Designing a minibinder against a DUF4286 protein

A phenylalanine on one of the target's strands sits at the centre of this site, where the binder's strands and helix meet it. The target is a DUF4286 domain-containing protein from the Bacteroidota/Chlorobiota group, and the binder is an 80-residue miniprotein. All structures and changes in binding here are computed, not measured.

Target sequence: MKIIYNVTVSIDHDVQAEWLTWMKVDHIPAVLATGCFLEAKLSKILAEESGGLAYSIQYLCQDADTLEMYQEKHAPELQNIHHAKYLGKYAAFRTILRVEEVFKK

Starting binder: NKKKEKSVRILGLDVPLPGSGTYVKFNVEVWFDENDEVDFEVYDPDDPDEEVEVSDEQRAAIKKALTRFPSVFRQQIYGV

Folding the sequences together gives this model.
């Protein structure tokens, strides 16, 4: 069963444009380069938030074991890079989704 | 707390601790209390029924981080 590793990020308004460019050009590609994920979707969350602008990054993973390996081997280094660059300017959290079924029109 | 009847569990909340220059991750159950304010408890994903104790400083920092997402949490808890 495929897994979606969803990261929700609130980023401060004054760095959002720079952060978004860095996410697209450097950080998300670095996560994909680990080989743990099949694809990533970066979405702006269209709800107003008081602390900043909110985004979702959904990383599609082949299975739970591959996600666990990512969390053990790769996540700390990649998250530390984000933390060092944007400390005090963001908050983030994760939810893990199992793909039950995909519906297409 | 009646609002805890509806909650969401999140993983790896990145919380900057003031004055440390670092962050700590917390796994948190989130709800809205009777005053419509965000509330939470920290849990261990390996023992999710057991509440994890945190310092007053950590608790304040977690709440500050969670208040950045009230619309997201409202949708997860109450919306489709």
């Amino acid at each position: 069963m495929k897994i979606i590793y969803n990261v929700t990020v609130s980023i401060d308004h004054d760095v959002q444009a720079e952060w978004l460019t860095w996410m697209k050009v450097d950080h998300i590609p670095a996560v994909l380069a680990t080989g743990c994920f099949l694809e990533a979707k970066l979405s702006k969350i269209l709800a107003e938030e008081s602390g900043g602008l909110a985004y979702s990054i959904q990383y599609l993973c082949q299975d739970a074991d591959t996600l666990e390996m990512y969390q053990e081997k790769h996540a700390p280094e990649l998250q530390n890079i984000h933390h060092a660059k944007y400390l005090g300017k963001y908050a983030a959290f994760r939810t893990i989704l199992r793909v039950e079924e995909v519906f297409k029109k | 707390n009646k609002k805890k009847e509806k909650s969401v569990r999140i993983l790896g909340l990145d919380v900057p601790l003031p004055g440390s220059g670092t962050y700590v991750k917390f796994n948190v159950e989130v709800w809205f209390d009777e005053n419509d304010e965000v509330d939470f408890e920290v849990y261990d994903p390996d023992d999710p029924d057991e509440e994890v104790e945190v310092s007053d400083e950590q608790r304040a920092a977690i709440k500050k981080a969670l208040t950045r997402f009230p619309s997201v949490f409202r949708q997860q808890i109450y919306g489709v």

Each step makes one or two swaps in the running best binder, initially the starting design.

What follows from asparagine in place of Asp14 and valine in place of Phe69? Asp14, on a strand, pairs with target Arg94 and His83, while helical Phe69 lies against target Thr8, Val9, Ser10, Ala91 and Phe93. The predicted effect is negative. The Arg94 salt bridge becomes a hydrogen bond, the His83 bond disappears, and valine loses most of the ring's contacts. Either swap could be responsible.

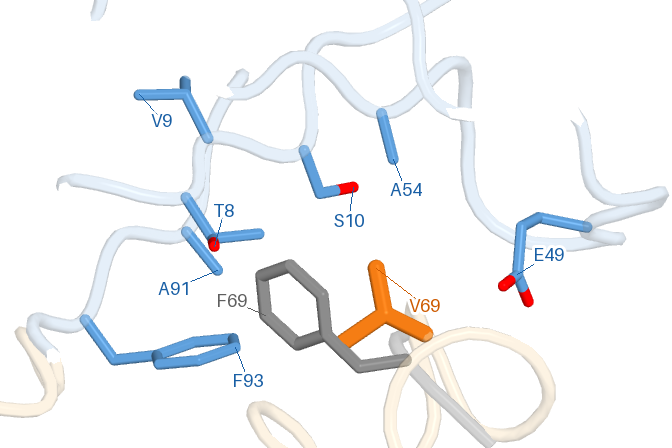
Valine in place of Phe69 near target Ser10, Glu49 and Phe93, with the old side chain gray, the new one orange and target residues blue. Only one of the repeated predictions is pictured each time, with dashes for its possible hydrogen bonds; the text counts only contacts that most of the models share.

How does phenylalanine fare in place of Tyr23, a strand residue resting on target His83? Predicted binding is about the same, and the swap is not kept. The ring still meets target His83 and adds Gln79 and Asn80, so the hydroxyl seems dispensable here.

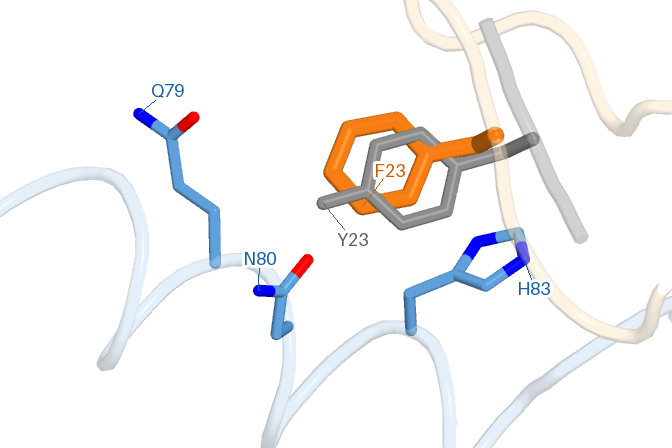
Phenylalanine in place of Tyr23, with target Gln79, Asn80 and His83.

What does valine in place of Phe69 do alone, where the ring spans the target strands bearing Val9 and Phe93? The modelled interface deteriorates sharply. Valine reaches only target Glu49, and binder Val72 loses target Phe93, suggesting that a small side chain cannot fill this space. The contacts do not establish why the earlier pair suffers less.

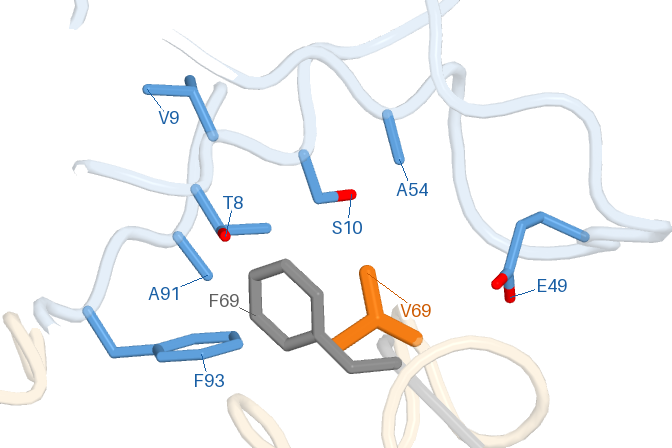
Valine in place of Phe69, with target Thr8, Val9, Glu49 and Phe93.

What about phenylalanine in place of Tyr23 together with glutamine in place of Arg68? Tyr23 touches target His83, and helical Arg68 bonds to target Ser10, leans on Tyr90 and forms a salt bridge with Asp12. This is a much poorer predicted binder. Gln68 has a backbone bond to target Ser10 and touches Ala91, but the salt bridge and Tyr90 contact vanish, which probably contributes.

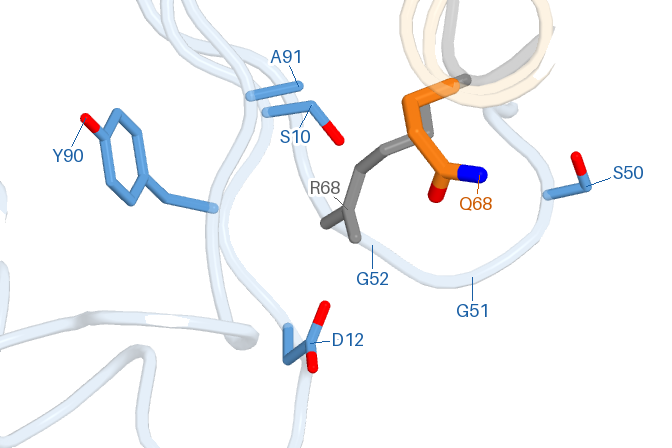
Glutamine in place of Arg68, with target Ser10, Asp12, Tyr90 and Ala91.

What happens with phenylalanine in place of Leu13, a strand residue set against target Phe93? The swap is predicted to be damaging. The ring keeps that contact and adds target Ala92, so no lost contact explains the result; its bulk may simply fit less well.

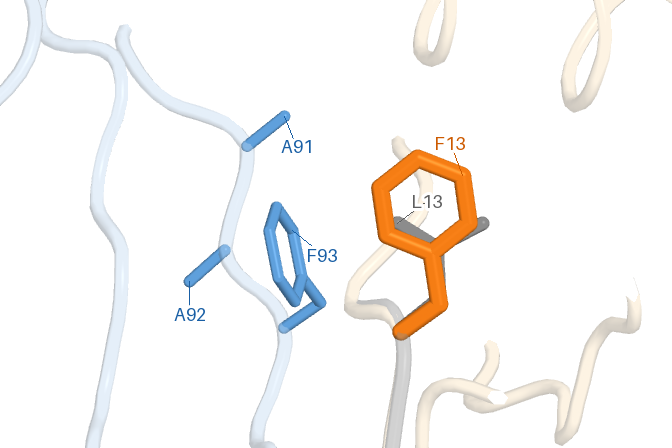
Phenylalanine in place of Leu13, with target Ala91, Ala92 and Phe93.

How does glutamine alone perform in place of Arg68, the partner of target Ser10, Asp12 and Tyr90? The modelled interface deteriorates. Glutamine touches only target Ala91, presumably lacking the charge and reach for arginine's bonds. The loss is smaller than when Phe23 accompanies it, so a swap that is neutral alone need not be neutral in combination.

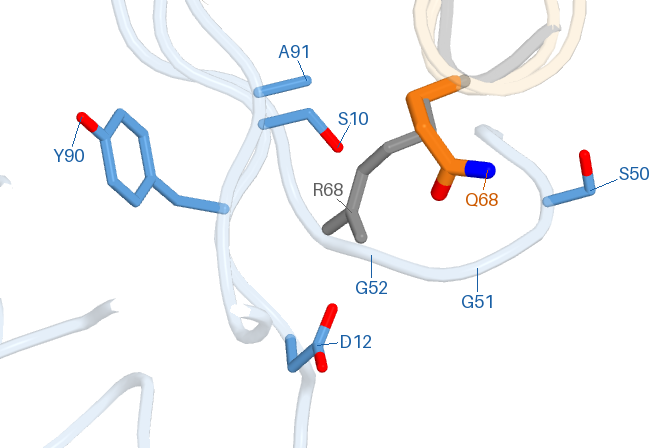
Glutamine in place of Arg68, with target Ser10, Asp12 and Ala91.

What comes of valine in place of Leu11 and arginine in place of Ala65? Leu11 pairs its strand backbone with target Arg94 and nestles against Arg94 and Ile96; helical Ala65 grazes target Ala91. The design is a poorer predicted binder. Valine retains leucine's contacts and arginine only brushes the target, leaving the cause unclear.

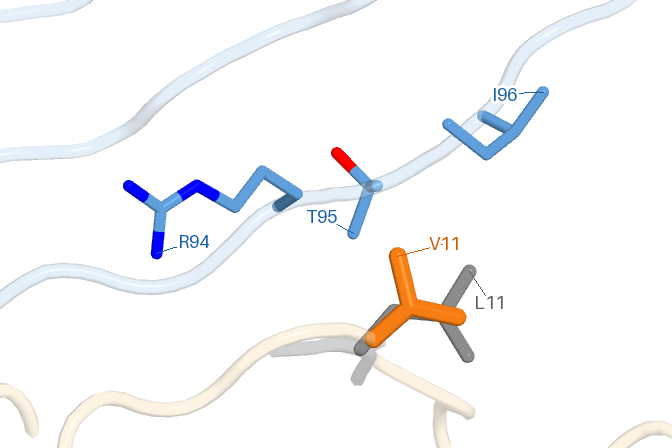
Valine in place of Leu11, with target Arg94, Thr95 and Ile96.

What is the effect of glutamine in place of Lys25, a strand residue that hydrogen-bonds to target Gln79 and lies near target Arg94? The modelled interface improves, and this becomes the running best. Glutamine preserves the bond without a positive charge, probably relieving repulsion from the arginine.

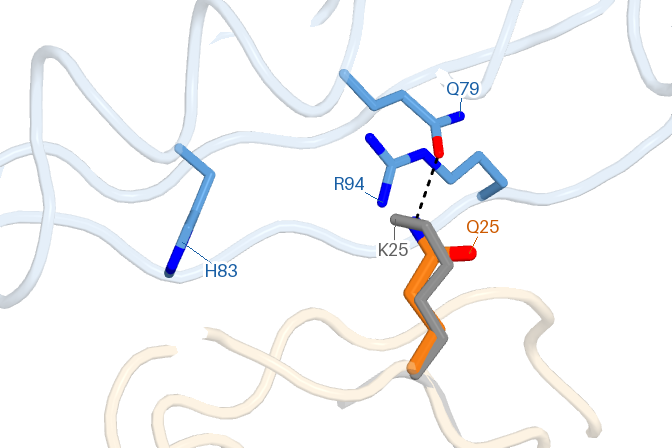
Glutamine in place of Lys25, with target Gln79, His83 and Arg94.

How does tyrosine do in place of Phe69, whose ring covers target Thr8 to Ser10, Ala91 and Phe93? The predicted effect is strongly negative. Tyrosine bonds to the backbone of target Ala91 but loses Thr8 and Val9, and binder Arg68 loses its bond to the target Ser10 backbone. Accommodating the hydroxyl likely displaces the ring from a snug seat.

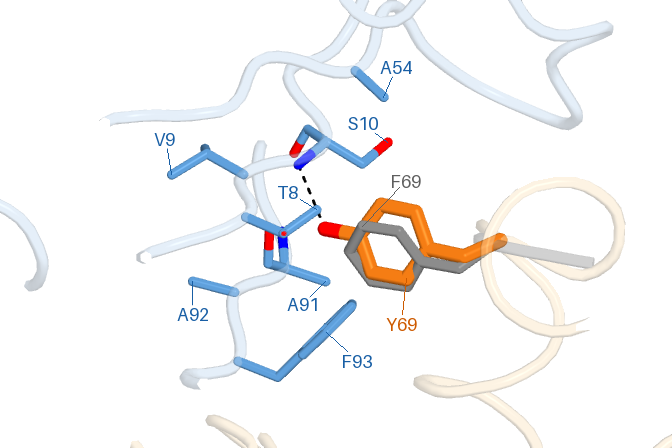
Tyrosine in place of Phe69, with target Thr8, Val9, Ala91 and Phe93.

What about alanine in place of Gly12, a loop residue whose backbone bonds to target Arg94? The swap is predicted to be advantageous and is carried forward. The bond persists, and binder Tyr23 gains one to the backbone of target Tyr86. Alanine adds no contact itself but may steady the loop, being less flexible than glycine.

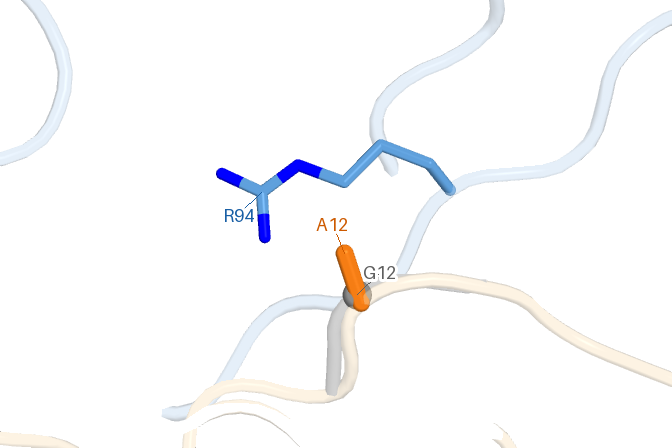
Alanine in place of Gly12, with target Arg94.

What results from phenylalanine in place of Leu13 plus alanine in place of Gly21? Leu13 meets target Phe93, while Gly21, in a loop, skims target Leu87. The predicted effect is negative. Phe13 again touches target Ala92 and Phe93, and Ala21 stays peripheral. Given its earlier showing alone, the phenylalanine could account for the loss.

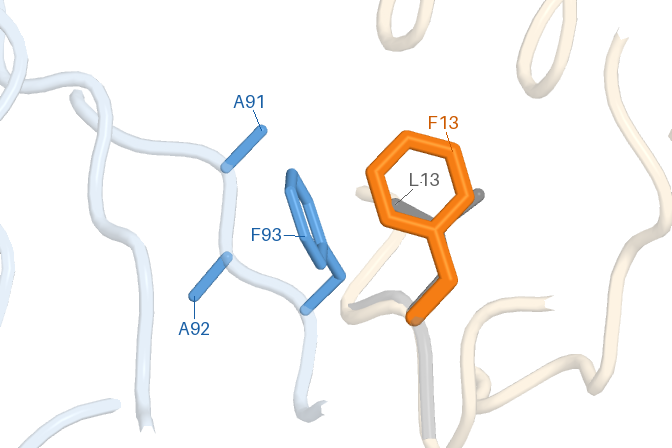
Phenylalanine in place of Leu13, beside target Ala92 and Phe93.

How does the design respond to aspartate in place of Thr22 and methionine in place of Gln76? Loop residue Thr22 hardly reaches target Leu87, and helical Gln76 has no lasting target contact. It is a better predicted binder, and both swaps are kept. Met76 settles against target Phe93, while Asp22 grazes target His83. Binder Asp14, Gly21 and Tyr23 gain hydrogen bonds to target Tyr90, His83 and Asn80 respectively, as Tyr23 leaves target residues 86 to 88. The added hydrophobic packing, the rearranged bonds or both may be responsible.

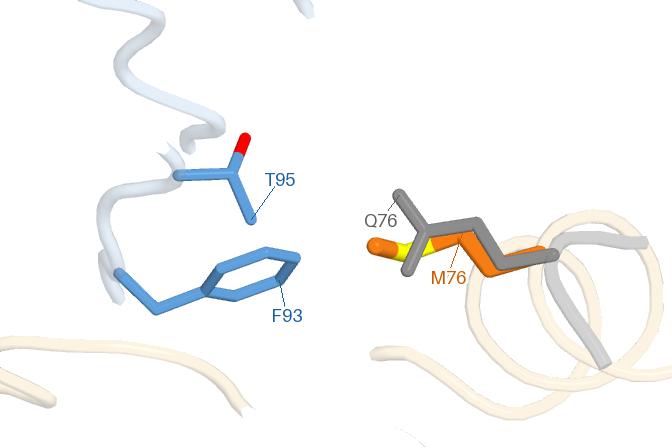
Methionine in place of Gln76, with target Phe93 and Thr95.

What does aspartate do in place of Val72, a helix residue that touches target Ile45 and Phe93 and bonds through its backbone to Glu49? It is predicted to be severely damaging. Aspartate retains target Ile45 but loses Phe93 and the backbone bond. A negative charge among nonpolar side chains, close to target Glu49, is the likely trouble.

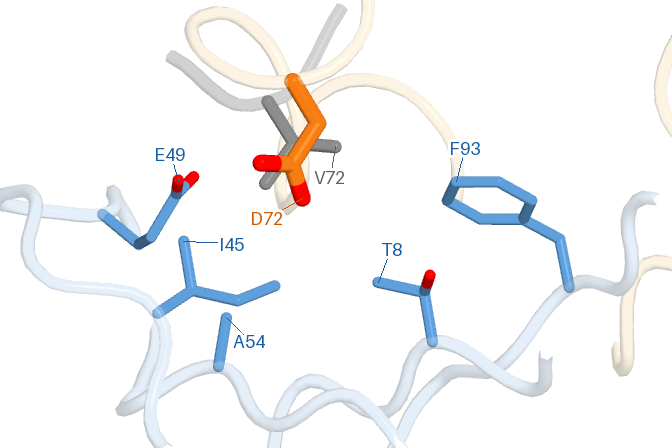
Aspartate in place of Val72, with target Ile45, Glu49 and Phe93.

What follows from alanine in place of Leu13 and threonine in place of Arg68? Leu13 adjoins target Phe93, and Arg68 now engages target Ser10, Asp12, Gly51, Tyr90 and Ala91. The modelled interface deteriorates greatly. The binder can no longer be placed reliably, so its new contacts are unknown. Shortening both side chains plausibly removes too much support, though their shares cannot be separated.

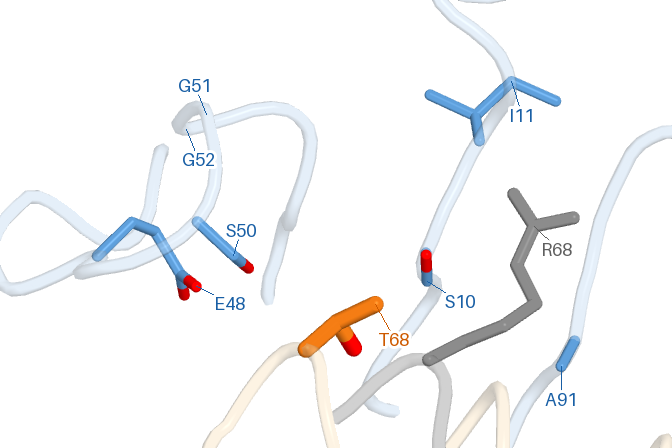
Threonine in place of Arg68, with target Ser10, Gly51 and Ala91.

How does aspartate fare in place of Gln25, which hydrogen-bonds to target Gln79? This step yields a poorer predicted binder. The shorter side chain scarcely reaches Gln79, and binder Gly21 and Tyr23 lose their bonds to target His83 and Asn80. Reach seems to count for more here than a charge opposite to that of target Arg94.

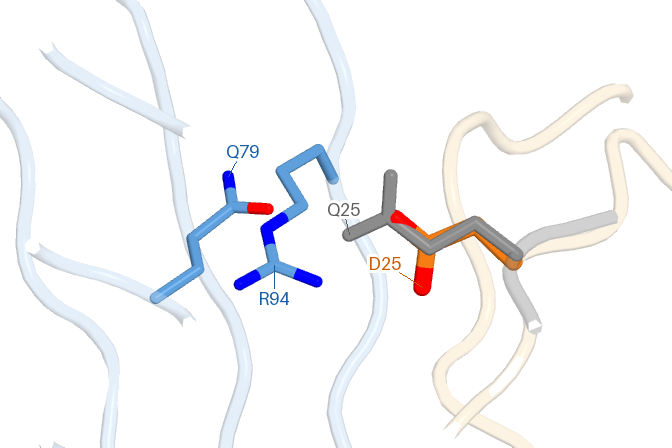
Aspartate in place of Gln25, with target Gln79 and Arg94.

What happens with tryptophan in place of Ala12, whose backbone bonds to target Arg94? The swap is predicted to be tolerated, with no clear gain, so alanine stays. Tryptophan keeps the bond and spreads over target Tyr5, Gln71, Arg94 and Ile96. Perhaps restraining the loop is what matters, and alanine already does that.

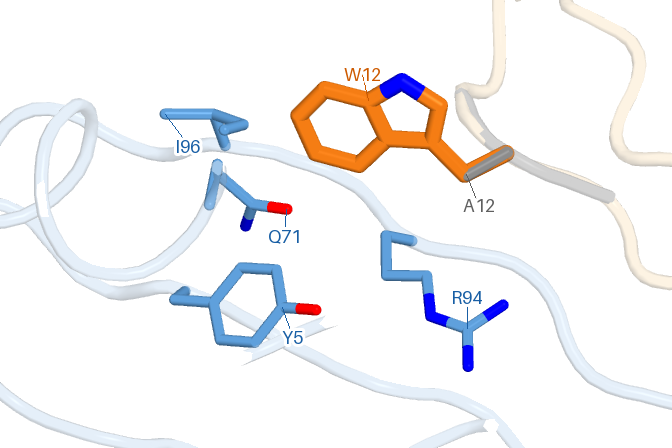
Tryptophan in place of Ala12, with target Tyr5, Gln71, Arg94 and Ile96.

What comes of valine in place of Asp14 and threonine in place of Tyr23? Asp14 bonds to target Tyr90, Ala92 and Arg94, while Tyr23 bonds to target Asn80 and rests on His83. The predicted effect is strongly negative. Backbone pairing with target Ala92 survives, but the Arg94 salt bridge and the hydrogen bonds to Tyr90 and Asn80 go. These polar losses probably explain the drop, though neither swap is tested alone.

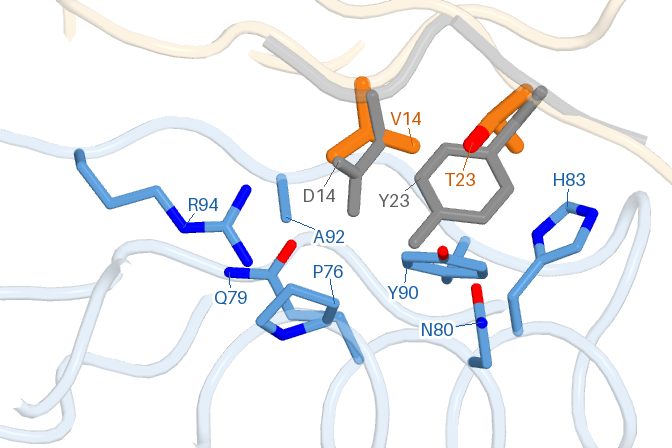
Valine in place of Asp14 and threonine in place of Tyr23, with target Asn80, His83, Tyr90 and Arg94.

The best design overall carries Ala12, Asp22, Gln25 and Met76. It is a far better predicted binder than the start, with a confidently modelled interface.

Final binder: NKKKEKSVRILALDVPLPGSGDYVQFNVEVWFDENDEVDFEVYDPDDPDEEVEVSDEQRAAIKKALTRFPSVFRQMIYGV

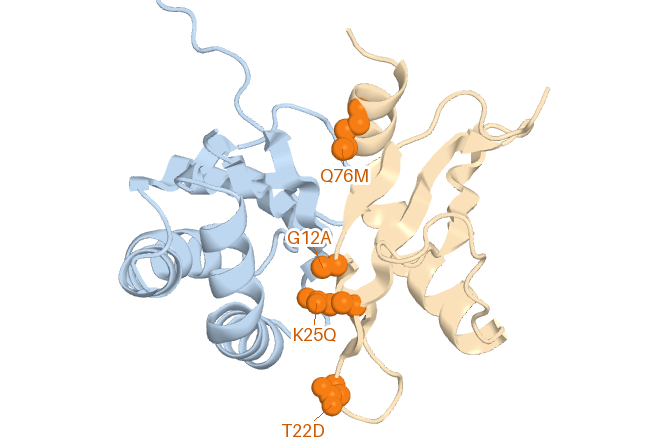
The final complex, with the target pale blue, the binder pale orange and side chains that differ from the start as orange spheres.

The predictions favor a binder that surrounds target Phe93 with nonpolar side chains, here Ile10, Leu13, Phe69, Val72, Phe73 and Met76, although the methionine is tested only alongside Asp22. Binder position 69 prefers phenylalanine to valine or tyrosine, position 13 prefers leucine to phenylalanine, and position 72 should avoid a negative charge beside target Glu49.

Around that core, the models favor backbone pairing from binder Leu11 and Asp14 to target Arg94 and Ala92, with salt bridges from binder Arg68 to target Asp12 and, apparently, from binder Asp14 to target Arg94. Binder position 25 does best with a neutral polar side chain long enough to reach target Gln79, position 23 seems suited to an aromatic ring, and position 12 needs nothing larger than alanine. The main things to avoid are hollowing out the core, adding polar groups to it, giving up the salt bridges and placing like charges side by side.